# Mutational analysis of an antibody Fv designed against YefM

The target was the antitoxin YefM of a type II toxin-antitoxin system from *Corynebacterium camporealensis*.

Target sequence: MRTFTLAEASQTDLSDLVSYSEAGEVIALTRNGSTVAEIVPAAEMAQLRRTCKLLHDATLTLGRMATDSGARTELDDVITSLGLNRNELEAELNDELAER

Starting Fv, numbered sequentially along each chain: VH: QVQLPESGPRLVKPSETLSLTCSVSGESVSNSKNAWTWIRQHPGKGLEWIGNIYSNGLTGYSPSLKTRLTISIDTSKNQFYLRLNSATAADTAVYYCARLIRIQKSILARYFIMDVWGQGTTVTVSS VL: DIVMTQSPLSLPVTPGEPASISCRSSQSLLDTYGYNALDWYLQKPGQSPQLLIYLASNRASGVPDRFSGSGSGTYFTLKISRVEAEDVGVYYCMQHQFQHDTFGQGTKVEIK

Here is the predicted structure of the unmutated complex.
Amino acid sequence: MRTFTLAEASQTDLSDLVSYSEAGEVIALTRNGSTVAEIVPAAEMAQLRRTCKLLHDATLTLGRMATDSGARTELDDVITSLGLNRNELEAELNDELAER
Amino acid sequence: QVQLPESGPRLVKPSETLSLTCSVSGESVSNSKNAWTWIRQHPGKGLEWIGNIYSNGLTGYSPSLKTRLTISIDTSKNQFYLRLNSATAADTAVYYCARLIRIQKSILARYFIMDVWGQGTTVTVSS
Amino acid sequence: DIVMTQSPLSLPVTPGEPASISCRSSQSLLDTYGYNALDWYLQKPGQSPQLLIYLASNRASGVPDRFSGSGSGTYFTLKISRVEAEDVGVYYCMQHQFQHDTFGQGTKVEIK
């Protein structure tokens, strides 16, 4: 990962910034010392999206299994630690099952 | 076992081009997970970064050398190269090549680390 | 460009005692993933540099556990818990967080 200020990035050829990303670097863009954006490879974003979907689906499956068990509190803690909401996850699963 | 012997002329005349070869063995120079770098060390001084070359051909150069510097790869010979035009006595140094291995801490947390170095080659620029 | 400042520049040591080297960067090396792009190298007399520590605190393969790195942001430390005679040489920190890589000046460790 490499860090560029917005000024440095604007003085850099956009194709070079993209080439850093394709070469396996992640480019962080900073404003006033704070990271405000990143340039990442499209393949890594696709992998991240697939991983997030797998976690989402696994969490919903565990939630259904825990409906009639004592593990519900631990699952709700995991859901909360991931920044998710059980009711929203269950609504999303019901929508996915209806679309099948 | 990865090895990176440097080679090239030990004496270069002022104004001529300093040209060095890093011969990579034990892996492919075109491995998309790796990058390659040149480092130099002036007599009695510390280490100075020269530049990197990535598997996609992208280069990053030290600003002090950028106008004279070319780094390139030849995948058929499994080598990468340093060319420094218009050599001066200030370019007298030991030159090292090194492998930048990609370390993946997460999907997006990735870093290139100099894990294997060549033995170094001394280049003297004098008339 | 980022300036890396090492202290001390010369460190005489007695075998068996601890040693500590500091490295300060002119800008923070901490990224949004919680890692610091700072590495430590040792150049033993007559040898090429070798990687000791990467990303501030991770020992490289084959490096003895008497070596440890710590720090974050702008201040980093390399510690040797018990110096051995084979640990003599010049120690360098190096940052690779920004567009151009930069080394510290080096710390020469030698036996008293």

All structures and effects on binding described here were computational predictions, not measurements.

## 1. Heavy-chain N56S + light-chain H100T

In our computational screen, this pair was predicted to weaken binding. In CDR-H2, N56 had hydrogen-bonded to the backbone of target S19 and rested against A23, whereas the shorter serine only grazed A23. Light-chain position 100 stayed marginal, and heavy-chain Y111 lost contact with target M1. The missing hydrogen bond was a plausible cause.

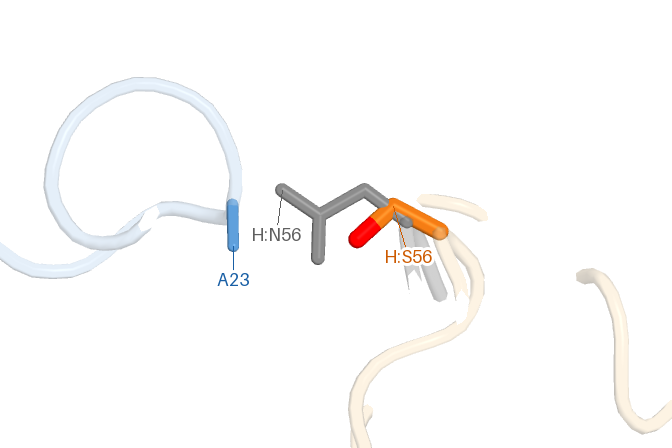
Heavy-chain N56S near target A23, with the old binder laid onto the new pose (old side chain gray, new orange, target residues blue). Each close-up shows one of several predicted models, with close polar atoms joined by dashes; some don't hold up in repeat predictions, and the text doesn't count them.

## 2. Heavy-chain Y111F + light-chain D101R

The model suggested that these mutations left affinity lower than before. D101 in CDR-L3 had formed a salt bridge with target R2, which a like-charged arginine could not replace. F111 in CDR-H3 lacked the tyrosine's contact with target M1, and heavy-chain R110 lost its backbone hydrogen bond there. Either mutation could have been responsible.

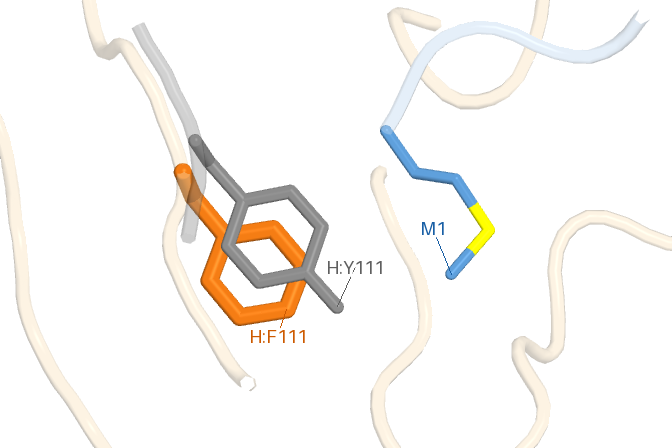
Heavy-chain Y111F beside target M1.

## 3. Heavy-chain S32D + light-chain Y33A

With this pair, predicted affinity stayed about where it was. Alanine gave up the CDR-L1 tyrosine's hydrogen bond to target E38 and most of its packing against M1, while heavy-chain position 32 lost only a glancing contact. New contacts between heavy-chain L108 and target E44 may have compensated.

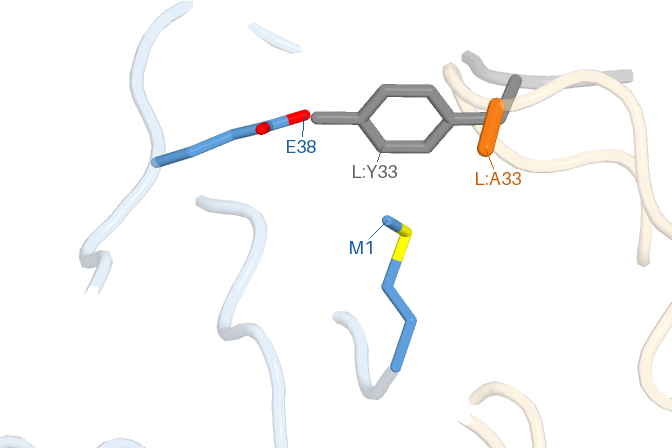
Light-chain Y33A with target M1 and E38.

## 4. Heavy-chain R102G + light-chain D31K + Y33W + F98Y

For this variant, binding was expected to be far weaker than the baseline's. Light-chain D31 and Y33 had flanked target M1, F98 had engaged R2 and T3, and heavy-chain R102 had brushed A23 and G24. No reliable complex was obtained, so the loss could not be traced to any one mutation.

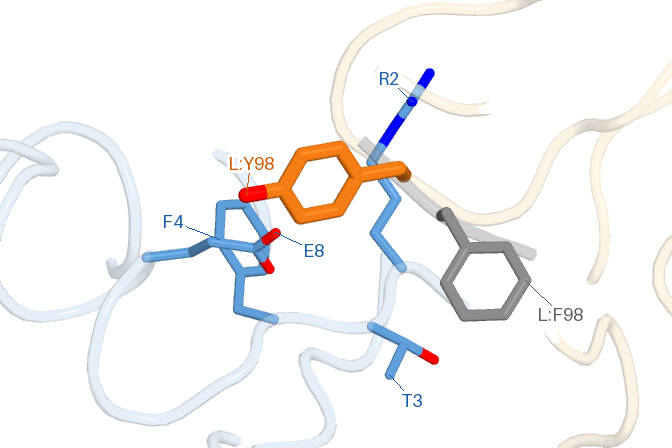
Light-chain F98Y with target R2, T3, F4 and E8.

## 5. Heavy-chain Y54G + L58F + L108T + light-chain D101G

This combination amounted to a large predicted downgrade in binding. Glycines removed both the Y54 ring, which had covered target Y20, A23 and E25, and the D101 charge that had paired with target R2. L58 had also contacted target Y20, and L108 target V40. The model could not place this variant with confidence, leaving individual effects unresolved.

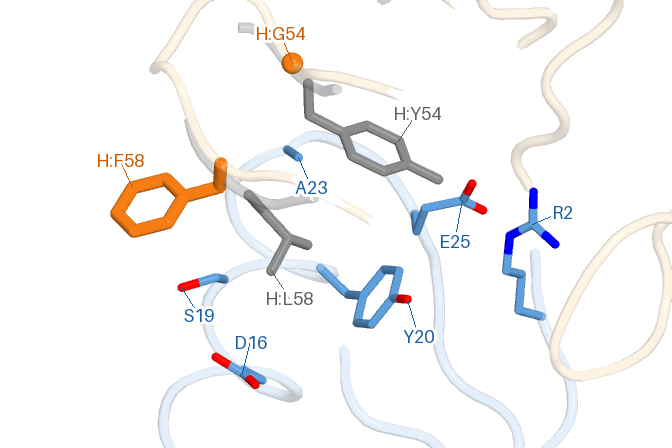
Heavy-chain L58F + Y54G, laid onto the earlier pose, near target S19, Y20, A23 and E25.

## 6. Heavy-chain I107S + F112V

The screen predicted that these CDR-H3 mutations would leave binding essentially unchanged. I107 had lain against target E44, Q47 and L48, a helical patch that serine scarcely reached, although neighboring L108 now contacted L48. Valine at 112 retained target E25 but not G24. Both positions appeared to tolerate some loss of bulk.

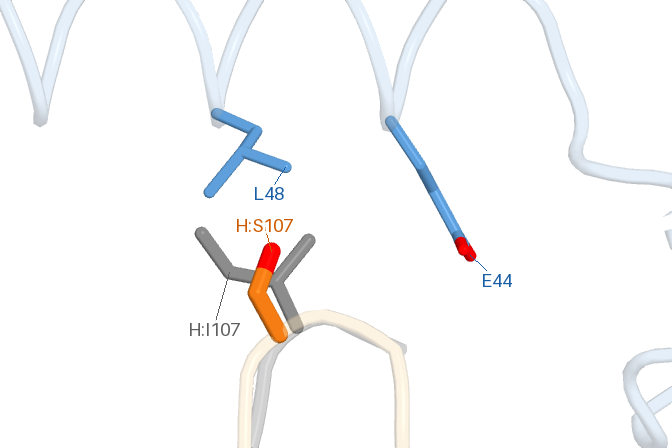
Heavy-chain I107S near target E44 and L48, with the old binder laid onto the new pose.

## 7. Heavy-chain L58F + F112Y

Modelled affinity remained roughly where it had been with these substitutions. F58 kept the leucine's contacts with target S19 and Y20 but not D16, and Y112 kept target E25 but not G24. The larger side chains brought no apparent benefit, and the starting design remained the baseline.

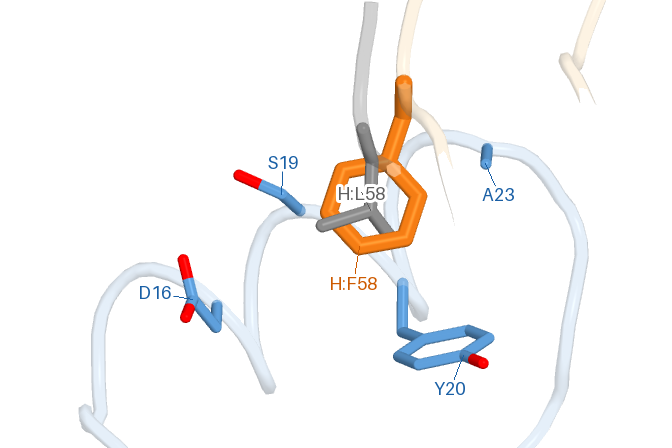
Heavy-chain L58F with target D16, S19, Y20 and A23.

## 8. Heavy-chain N52R + light-chain T32N

With these mutations, predicted affinity rose, and the variant became the baseline. Light-chain N32 hydrogen-bonded to target T35, whereas threonine had bonded to E38. In CDR-H2, arginine packed against target R2, which asparagine had barely reached. The like charges were an apparent liability, perhaps eased by nearby light-chain D101, and the gain could not be assigned to either mutation.

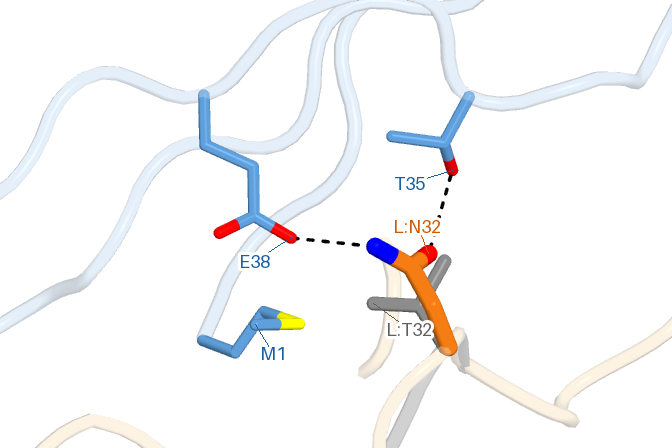
Light-chain T32N with target M1, T35 and E38.

## 9. Heavy-chain G60A + light-chain Q97H

We expected this variant to bind more strongly than the baseline, and both mutations were carried forward. H97 preserved the glutamine's hydrogen bonds to target T3, including the backbone pairing, and added packing against it. The new methyl group at heavy-chain position 60 lightly touched target Y20. A closer fit with polar contacts intact probably explained the gain.

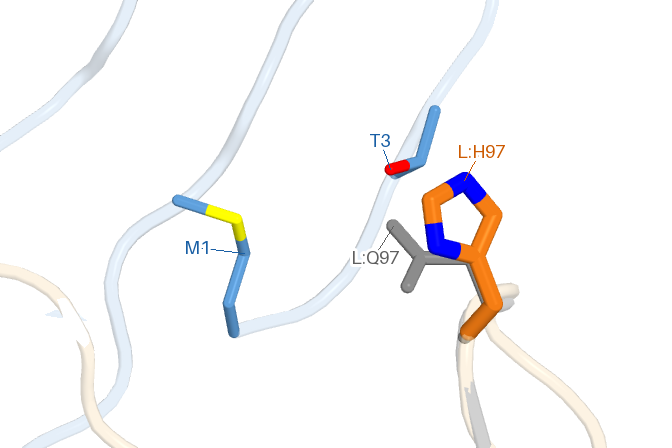
Light-chain Q97H with target M1 and T3.

## 10. Heavy-chain Y54G + L58P

In the model, this pair was a severe downgrade to binding. Glycine forfeited the tyrosine's hydrogen bond to target E25 and nearly all its packing across Y20, A23 and E25. Proline contacted target S19 and A23 but left D16 and Y20, and may have constrained the loop. Together with variant 5, this suggested that Y54 was an anchor, although it was never mutated alone.

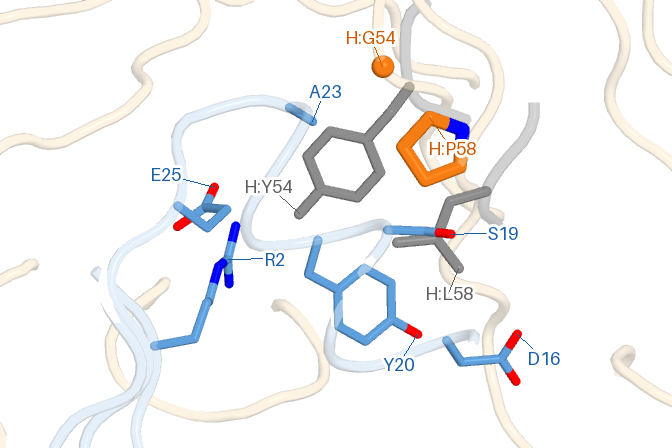
Heavy-chain L58P + Y54G near target S19, Y20, A23 and E25.

## 11. Heavy-chain R102Y + light-chain D31E

Our screen predicted that these mutations would weaken binding. E31 lay against target M1 as aspartate had, and Y102 skimmed target G24 where arginine had skimmed both A23 and G24. These small contact changes did not explain the decline.

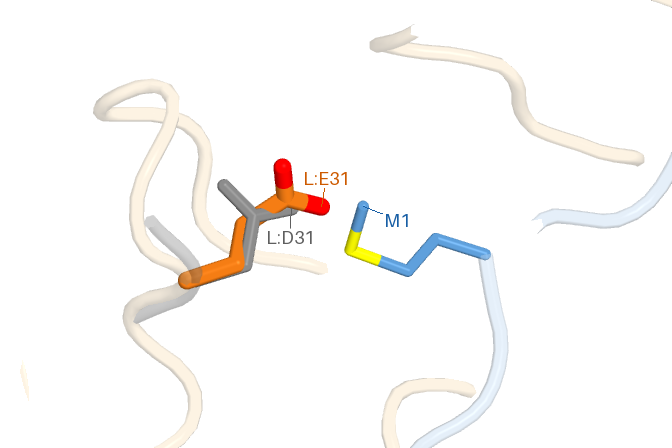
Light-chain D31E beside target M1.

## 12. Heavy-chain L58A + Q104E + light-chain Q99R + H100F

The model suggested that this set left affinity higher than before, and it became the baseline. R99 in CDR-L3 retained the glutamine's packing against target F4 and extended to form a salt bridge with E8. Heavy-chain A58 still contacted target S19 and Y20, while adjacent T59 gained a backbone hydrogen bond to Y20. Heavy-chain R110 also engaged target G24 and V26. Neither E104 nor F100 contacted the target consistently. The new charge pair was a plausible contributor, but was not tested alone.

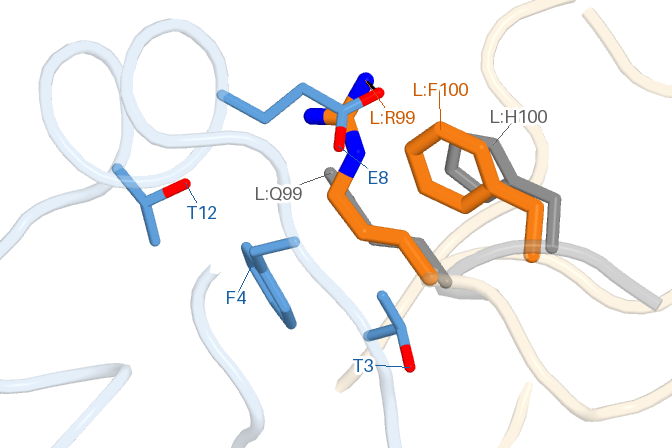
Light-chain Q99R + H100F with target T3, F4, E8 and T12.

## 13. Heavy-chain F112G + light-chain Y33R

With this pair, predicted affinity fell. R33 kept target M1 and replaced the tyrosine's hydrogen bond to E38 with a salt bridge. However, G112 lost target E25, and heavy-chain I107 and R110 both lost packing. Since valine and tyrosine had been tolerated at 112, removing the side chain entirely may have loosened CDR-H3.

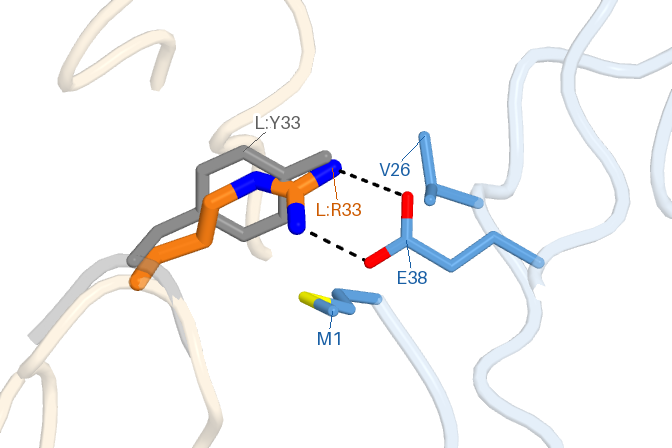
Light-chain Y33R with target M1, V26 and E38.

## 14. Heavy-chain R102Y + light-chain F98H

Binding of this variant was expected to be weaker than the baseline's. H98 kept its backbone hydrogen bond to target R2 but shifted its packing from T3 to E8, and Y102 settled against target G24. Light-chain R99 gained polar contacts with target D16 and Y20, while heavy-chain R52 and I107 lost packing. Every variant replacing R102 had declined, hinting at a role in loop shape.

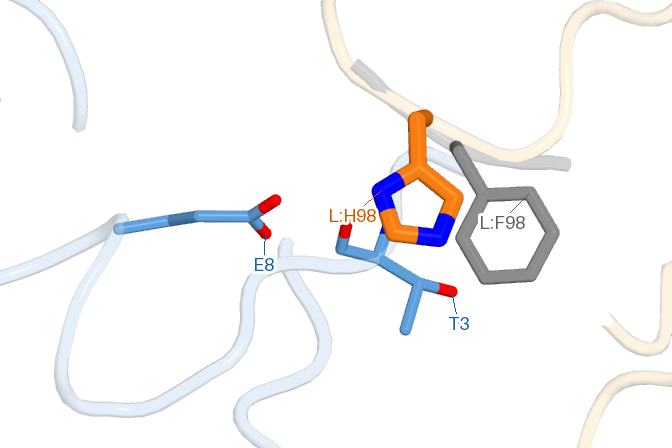
Light-chain F98H with target T3 and E8.

## 15. Heavy-chain R52K + Y54W + light-chain N32F + D101F

This set represented a large downgrade to predicted binding. K52 turned from target R2 to form a salt bridge with E25, while W54 kept the tyrosine's packing but lost its hydrogen bond to E25. The phenylalanines removed the N32 hydrogen bond to target T35 and the D101 salt bridge to target R2. Hydrophobic bulk apparently could not substitute for these polar partners.

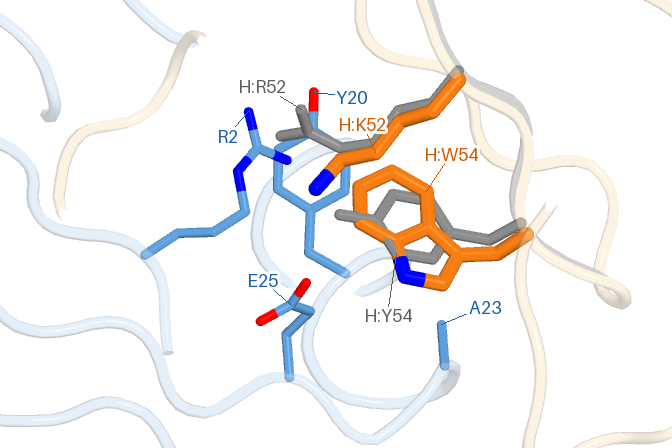
Heavy-chain Y54W + R52K with target R2, Y20, A23 and E25.

## Final design and requirements of the target

The best design was variant 12, with a confidently modelled interface and predicted binding far stronger than at the start. It carried heavy-chain N52R + L58A + G60A + Q104E and light-chain T32N + Q97H + Q99R + H100F.

Final sequence: VH: QVQLPESGPRLVKPSETLSLTCSVSGESVSNSKNAWTWIRQHPGKGLEWIGRIYSNGATAYSPSLKTRLTISIDTSKNQFYLRLNSATAADTAVYYCARLIRIEKSILARYFIMDVWGQGTTVTVSS VL: DIVMTQSPLSLPVTPGEPASISCRSSQSLLDNYGYNALDWYLQKPGQSPQLLIYLASNRASGVPDRFSGSGSGTYFTLKISRVEAEDVGVYYCMQHHFRFDTFGQGTKVEIK

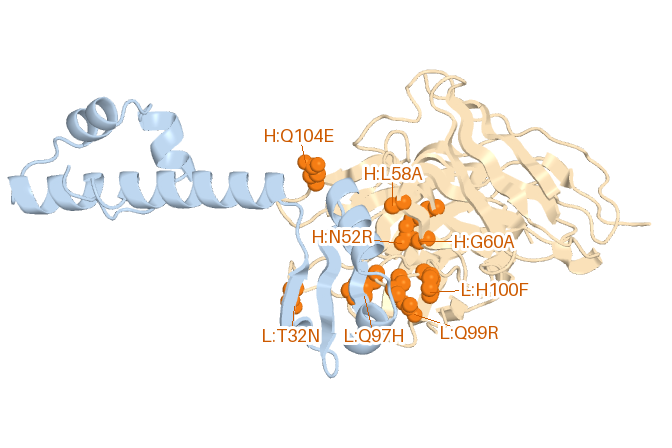
The final complex, with the target pale blue, the binder pale orange and side chains differing from the start as orange spheres.

Although mutations were always tested in groups, the predictions favored a consistent chemistry. At the target's N-terminal end, they favored light-chain side chains with matched partners: aspartate at 101 for target R2, histidine at 97 for T3, and arginine at 99 for F4 and E8. Light-chain N32 supplied a hydrogen bond to target T35.

Around target S19 to E25, they favored a heavy-chain tyrosine at 54, providing both a ring and a hydroxyl, and asparagine at 56 to reach the target backbone. Arginine at 52 was accommodated beside target R2, and alanine sufficed at 58 and 60. In CDR-H3, R110 linked the target's M1 backbone to E44, with Y111 against M1.

Heavy-chain 107 and light-chain 33 tolerated smaller residues. The predictions argued against glycine at heavy-chain 54 or 112, against replacing heavy-chain R102 or light-chain F98 or D101, and against trading hydrogen-bonding groups for hydrophobic bulk.